Interviewer: The target is a Plantibacter protein annotated as bacteriocin-protection, YdeI or OmpD-associated: MGRHADVGAAPLSATGTVVRLRPDLEEAIDDAGRLSFFRGLPNSAQRELAMWVERSDDAHRDARIEAVIELLAQRAVELRTAAPARTAGGQRR

The starting binder is a nanobody: QLQLVESGGGLVQAGGSMRLSCAASRNIDIPTRGWHRQAPGKQRELVAKILLSFPSYADSVKGRFTISRDNTKNTVYLQMNSLKVEDTAVYYCAAYNQDLNESYWGQGTQVTVSS

In silico complex, binder last:
Amino acid sequence: MGRHADVGAAPLSATGTVVRLRPDLEEAIDDAGRLSFFRGLPNSAQRELAMWVERSDDAHRDARIEAVIELLAQRAVELRTAAPARTAGGQRR
Amino acid sequence: QLQLVESGGGLVQAGGSMRLSCAASRNIDIPTRGWHRQAPGKQRELVAKILLSFPSYADSVKGRFTISRDNTKNTVYLQMNSLKVEDTAVYYCAAYNQDLNESYWGQGTQVTVSS
């Protein structure tokens, strides 16, 4: 237990703006080239995927990490083939 | 053991809609569920799958079919719109356990689209 500032603030906090990932999951996503796409997902989606991986025991964690990476790859392809919806930001009247 | 039971199949006219349901026999944490189909004389093919809340679809059904799940009922659904004669098949629901690399299958439900 170090004397540093509270760097271990509650992971996956309900109100946090950054979903914290354990290093093996984050590194696997980054090594697959998908970290920017993952961080572009809504925080609720990031938390859902991360918590699913965290619910596994150590023997099965890698299989869940691989499933997340496959999902991210599939979603990235779908985004590139779909026309993005325009949002009319800021106009009210 | 774990049983998956499909319901909702039957006869429908082309252009119509139908919703399939797949209930699991017990409360399980298998987050990957899917639908496959097999037409007579053809190999079984993936139609749609959902990991947690994240769906994906075969190109042949994209825009017409929607997979969804209700975790409180251990049930997944396949909403099929704008049905075509070529959608005629036995539809199987599946659950995939990544931890064990195992698949579980229902007995199938017939969907027949008449022109």

Where do they meet?

Designer: On a helical face of the target. All structures and outcomes here are computed, not measured. Numbering runs sequentially along each chain, without an antibody scheme.

In the binder's CDR2 loop, L51, L52 and F54 cover a largely hydrophobic patch of target residues A45, E48, L49, W52, A67 and L71. Binder S53 hydrogen-bonds to target E48, and binder K49 pairs with target E70. From CDR1, D29 pairs with target R55 and P31 rests on target W52. From CDR3, Q98 touches target W52 and A67, while D99 meets target H60 and R64.

Interviewer: Does P55D in the binder tend to improve or spoil binding?

Designer: It is predicted to do neither. The CDR2 proline only grazes target R75 and E78. Aspartate makes a backbone hydrogen bond with R75, but with no evident benefit, so the start remains the working design.

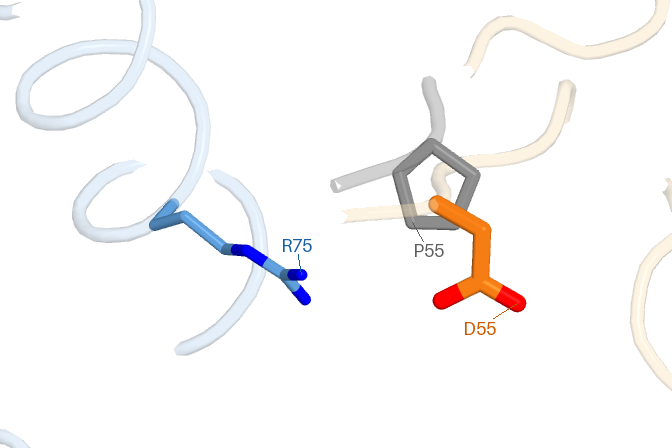
P55D beside target R75, with the old side chain gray, the new one orange and the target blue. Here and below, any dashes link polar atoms that lie close in one sampled model; some don't hold up in repeat predictions, and the text doesn't count them.

Interviewer: Is D99N a gain or a loss?

Designer: A large predicted loss. In CDR3, D99 lies against target H60 and forms a salt bridge with target R64. With asparagine, similar in shape but neutral, the binder cannot be placed reliably. That suggests the charge matters, and D99 stays.

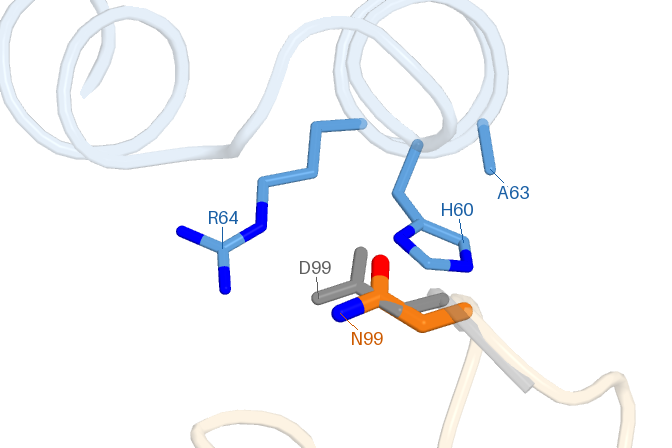
D99N with target H60, A63 and R64.

Interviewer: With L51H and L52F together, does the binder become less sticky?

Designer: No, it is modelled as about equally sticky. Histidine keeps target L71 but gives up W52 and A67, while phenylalanine adds L71 to leucine's contacts. Elsewhere, binder D29 gains a salt bridge to target R64, binder S53 loses its hydrogen bond, and binder F54 trades target A45 and L49 for R75. These effects may cancel, and neither change is kept.

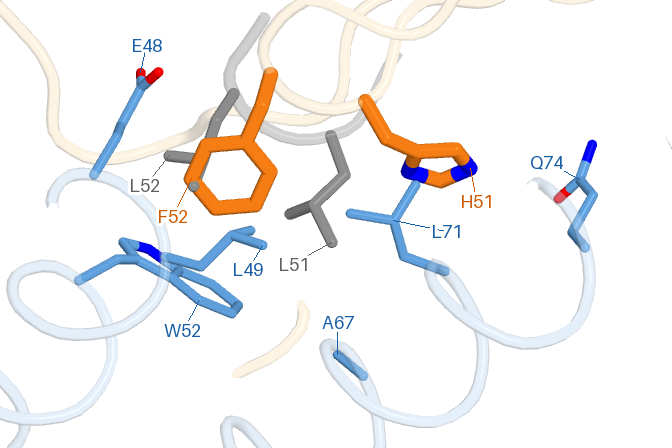
L51H and L52F among target E48, L49, W52, A67 and L71.

Interviewer: Is binding gained or reduced with L51F?

Designer: Gained, by a wide predicted margin. Phenylalanine touches the same target residues as leucine, W52, A67 and L71, and binder F54 now reaches target R75. The larger, flat ring probably fills this hydrophobic space better. L51F enters the working design.

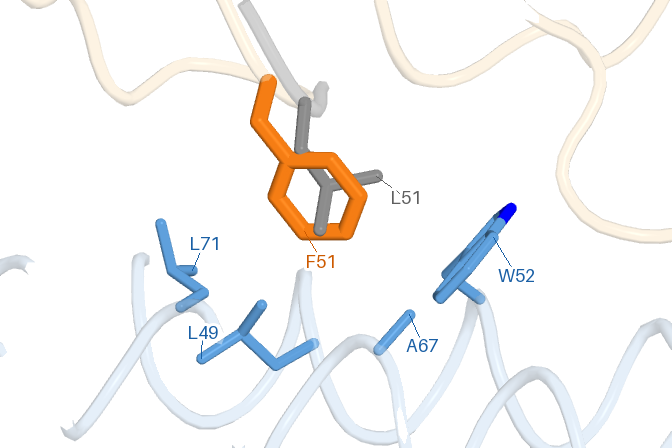
L51F with target L49, W52, A67 and L71.

Interviewer: Do K49S and L52M together improve binding or spoil it?

Designer: They are predicted to spoil it badly. Binder K49 by now only brushes target Q74, and serine makes no lasting contact. Methionine keeps leucine's target partners, E48, L49 and W52, but binder S53 loses its backbone hydrogen bond to E48. This step alone cannot divide the blame, and both changes are dropped.

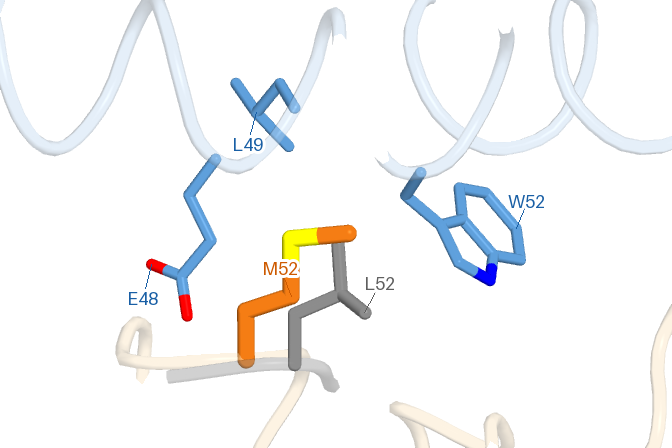
L52M with target E48, L49 and W52.

Interviewer: Is L52M by itself a gain or a loss?

Designer: A large computed loss, so it does harm even without K49S. It touches the same target residues, yet backbone hydrogen bonds vanish between binder S53 and target E48, and between binder P55 and target R75. The longer, flexible methionine may seat the loop differently. L52 stays.

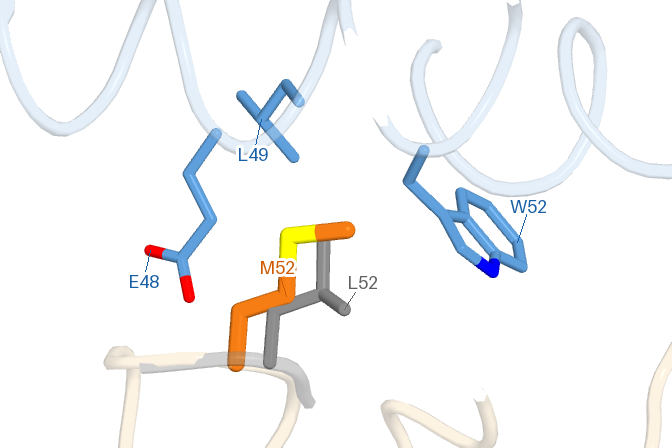
L52M beside target E48, L49 and W52.

Interviewer: Does F51I make the binder less sticky?

Designer: Yes, far less sticky in the prediction. Isoleucine holds on to target L71 but loses W52 and A67, and binder F54 parts from target R75. A shorter side chain, branched near the backbone, seems unable to span the patch. The working design keeps F51.

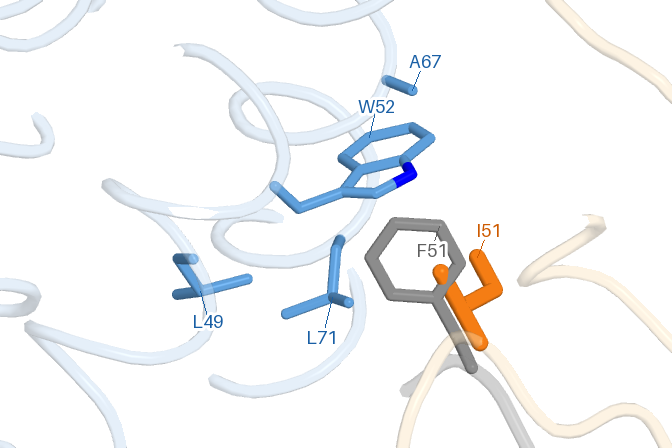
F51I with target L49, W52, A67 and L71.

Interviewer: Is binding gained or reduced with Q98V?

Designer: Predicted binding is gained. In the working design, this CDR3 glutamine touches only target W52, whereas valine also meets A63 and A67. Those alanines offer a nonpolar surface that plausibly suits a compact hydrophobic group better than an amide. Q98V is carried forward.

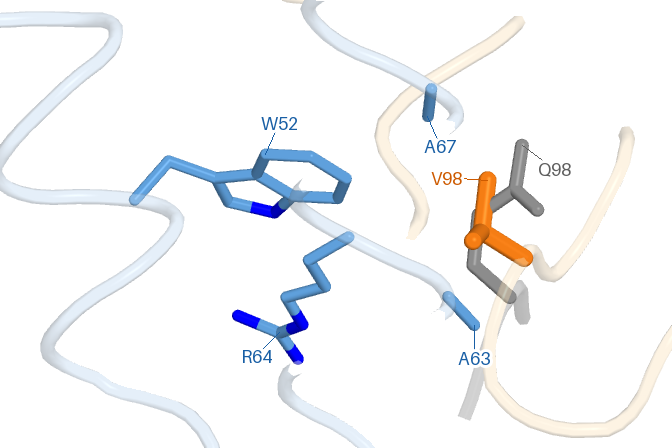
Q98V with target W52, A63, R64 and A67.

Interviewer: Does D99R tend to improve binding or spoil it?

Designer: It is expected to spoil it severely. Arginine still lies against target H60, but the salt bridge to target R64 is gone, and binder V98 loses its hold on target W52, A63 and A67. Together with D99N, this points to a need for negative charge here. D99 remains.

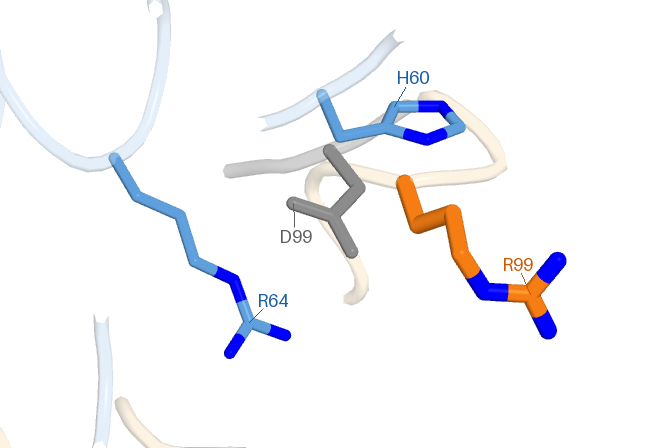
D99R with target H60 and R64.

Interviewer: Would you call S103E a gain or a loss?

Designer: A wash, as computed. Neither serine nor glutamate at this CDR3 position stays in contact with the target, so the added charge apparently has no partner. The change is not kept.

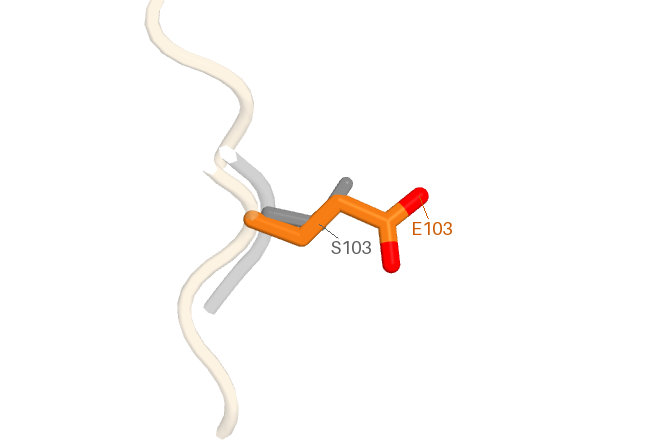
S103E, with no target residue near enough to draw.

Interviewer: With F54T, does the binder become less sticky?

Designer: Yes, it is predicted to be less sticky. The CDR2 ring lies across target A45, L49, L71 and R75, while threonine only skims R75. Binder F51 picks up target L49 and binder V98 picks up target R64, but that seemingly fails to replace the lost hydrophobic cover. F54 is retained.

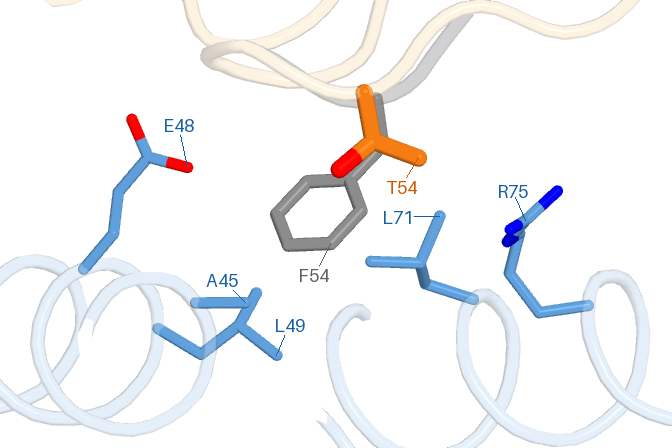
F54T with target A45, E48, L49, L71 and R75.

Interviewer: Is binding gained or reduced with V98Y?

Designer: Sharply reduced, by prediction. Tyrosine keeps target W52 but loses A63 and A67. Binder F51 also comes away from A67, although binder F54 gains target L41. The ring is probably too bulky to settle where valine does, so V98 stays.

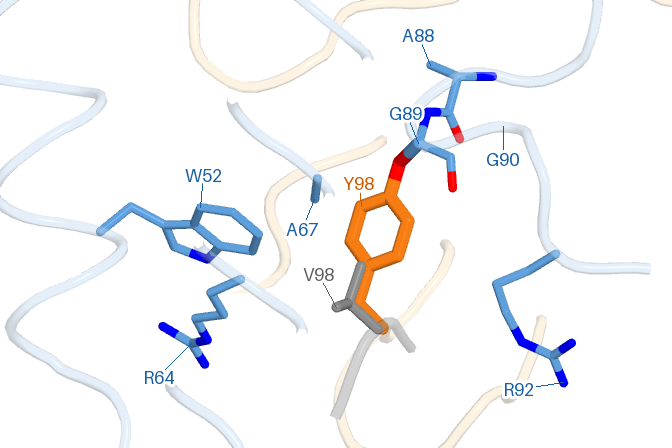
V98Y with target residues including W52, R64 and A67.

Interviewer: Do L52K and F54Q together improve or spoil binding?

Designer: They spoil modelled binding greatly. Lysine still touches target E48 and W52, but brings a positive charge near target R55. Glutamine hydrogen-bonds to target E48 and the backbone of A45, while abandoning L49, L71 and R75. The binder shifts: its F51 trades target A67 for E48 and L49, and its S53 and P55 lose their backbone hydrogen bonds. Repulsion and lost hydrophobic contact could both contribute. Neither change is kept.

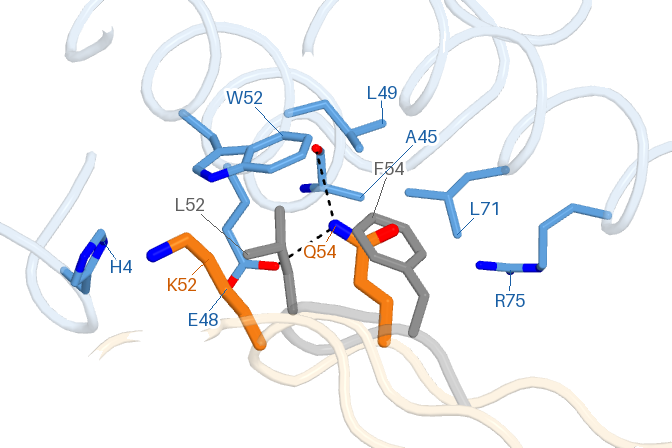
L52K and F54Q among target A45, E48, L49, W52, L71 and R75.

Interviewer: Is the pair I30L and F54M a gain or a loss?

Designer: A predicted gain. Position 30 in CDR1 has no persistent target contact with either residue. Methionine at 54 keeps target L49 and L71 while letting go of A45 and R75. Meanwhile binder D29 gains a hydrogen bond to target W52, and binder F51 and V98 reach target L49 and R64, respectively. The loops may settle better, but neither change can be credited alone. Both join the working design.

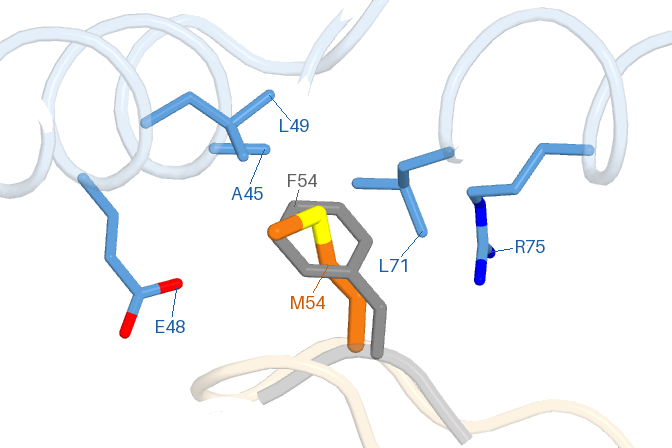
F54M with target A45, E48, L49, L71 and R75.

Interviewer: Does F51L leave the binder less sticky?

Designer: Yes, much less so, as modelled. Leucine retains target L49, W52 and L71 but loses A67. Hydrogen bonds also disappear between binder D29 and target W52, and between binder K49 and target Q74. The ring may help position its neighbours, and it stays.

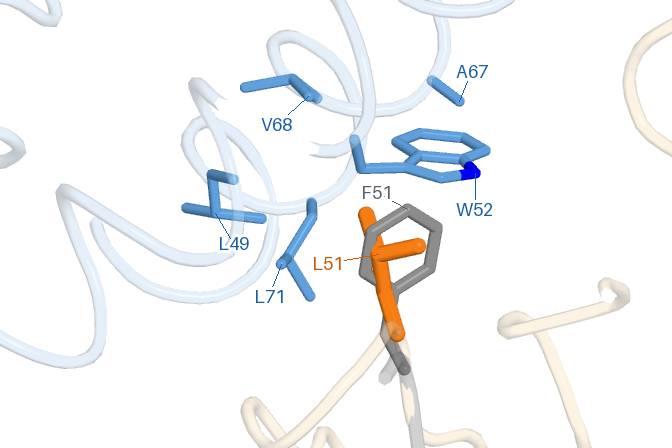
F51L with target L49, W52, A67, V68 and L71.

Interviewer: Is binding gained or reduced with F51M?

Designer: Reduced, in the prediction. Methionine reaches target W52 and L71 but misses L49 and A67. Hydrophobicity alone seems insufficient without the breadth of phenylalanine, so the working design is unchanged.

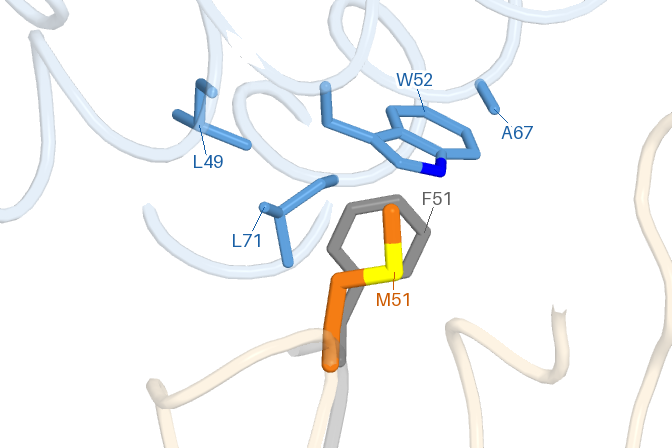
F51M with target L49, W52, A67 and L71.

Interviewer: Does R33M tend to improve or spoil binding?

Designer: It is expected to do neither. This CDR1 position has no stable contact with the target as arginine or methionine, which probably explains why removing the charge matters little. R33 stays.

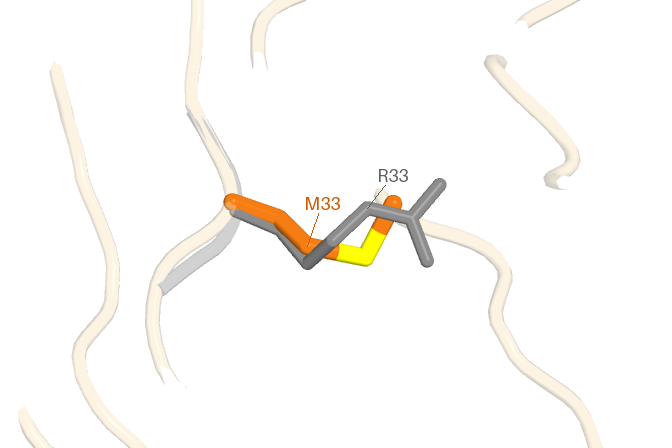
R33M, with no target residue close enough to show.

Interviewer: Which design comes out best overall?

Designer: The one carrying I30L, L51F, F54M and Q98V. Its interface is confidently modelled, and it is predicted to bind far better than the start: QLQLVESGGGLVQAGGSMRLSCAASRNIDLPTRGWHRQAPGKQRELVAKIFLSMPSYADSVKGRFTISRDNTKNTVYLQMNSLKVEDTAVYYCAAYNVDLNESYWGQGTQVTVSS

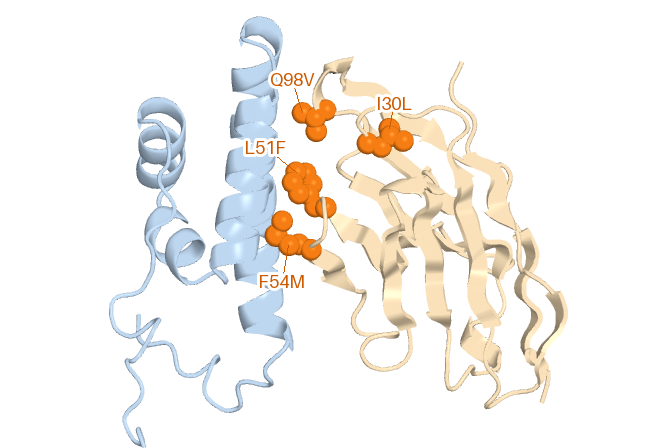
The whole final complex, with the target pale blue, the binder pale orange and the side chains changed by I30L, L51F, F54M and Q98V as orange spheres.

Interviewer: What does this target want from a binder?

Designer: The predictions favor closely fitted hydrophobic side chains over target L49, W52, A67 and L71. On the binder, that means phenylalanine at 51, leucine at 52 and a sizeable nonpolar residue at 54, where methionine does well in company with L30. In CDR3, they favor a compact valine at 98 against the target's alanines, and a negatively charged aspartate at 99 facing target R64. Around this core, binder D29, K49, S53 and P55 supply hydrogen bonds.

They disfavor smaller aliphatic residues or methionine at 51, methionine at 52, a small polar residue at 54, a bulky ring at 98 and loss of the negative charge at 99. Making 52 and 54 polar together also fares poorly, despite new hydrogen bonds. The changes at 33, 55 and 103, on the rim or outside the interface, make little predicted difference.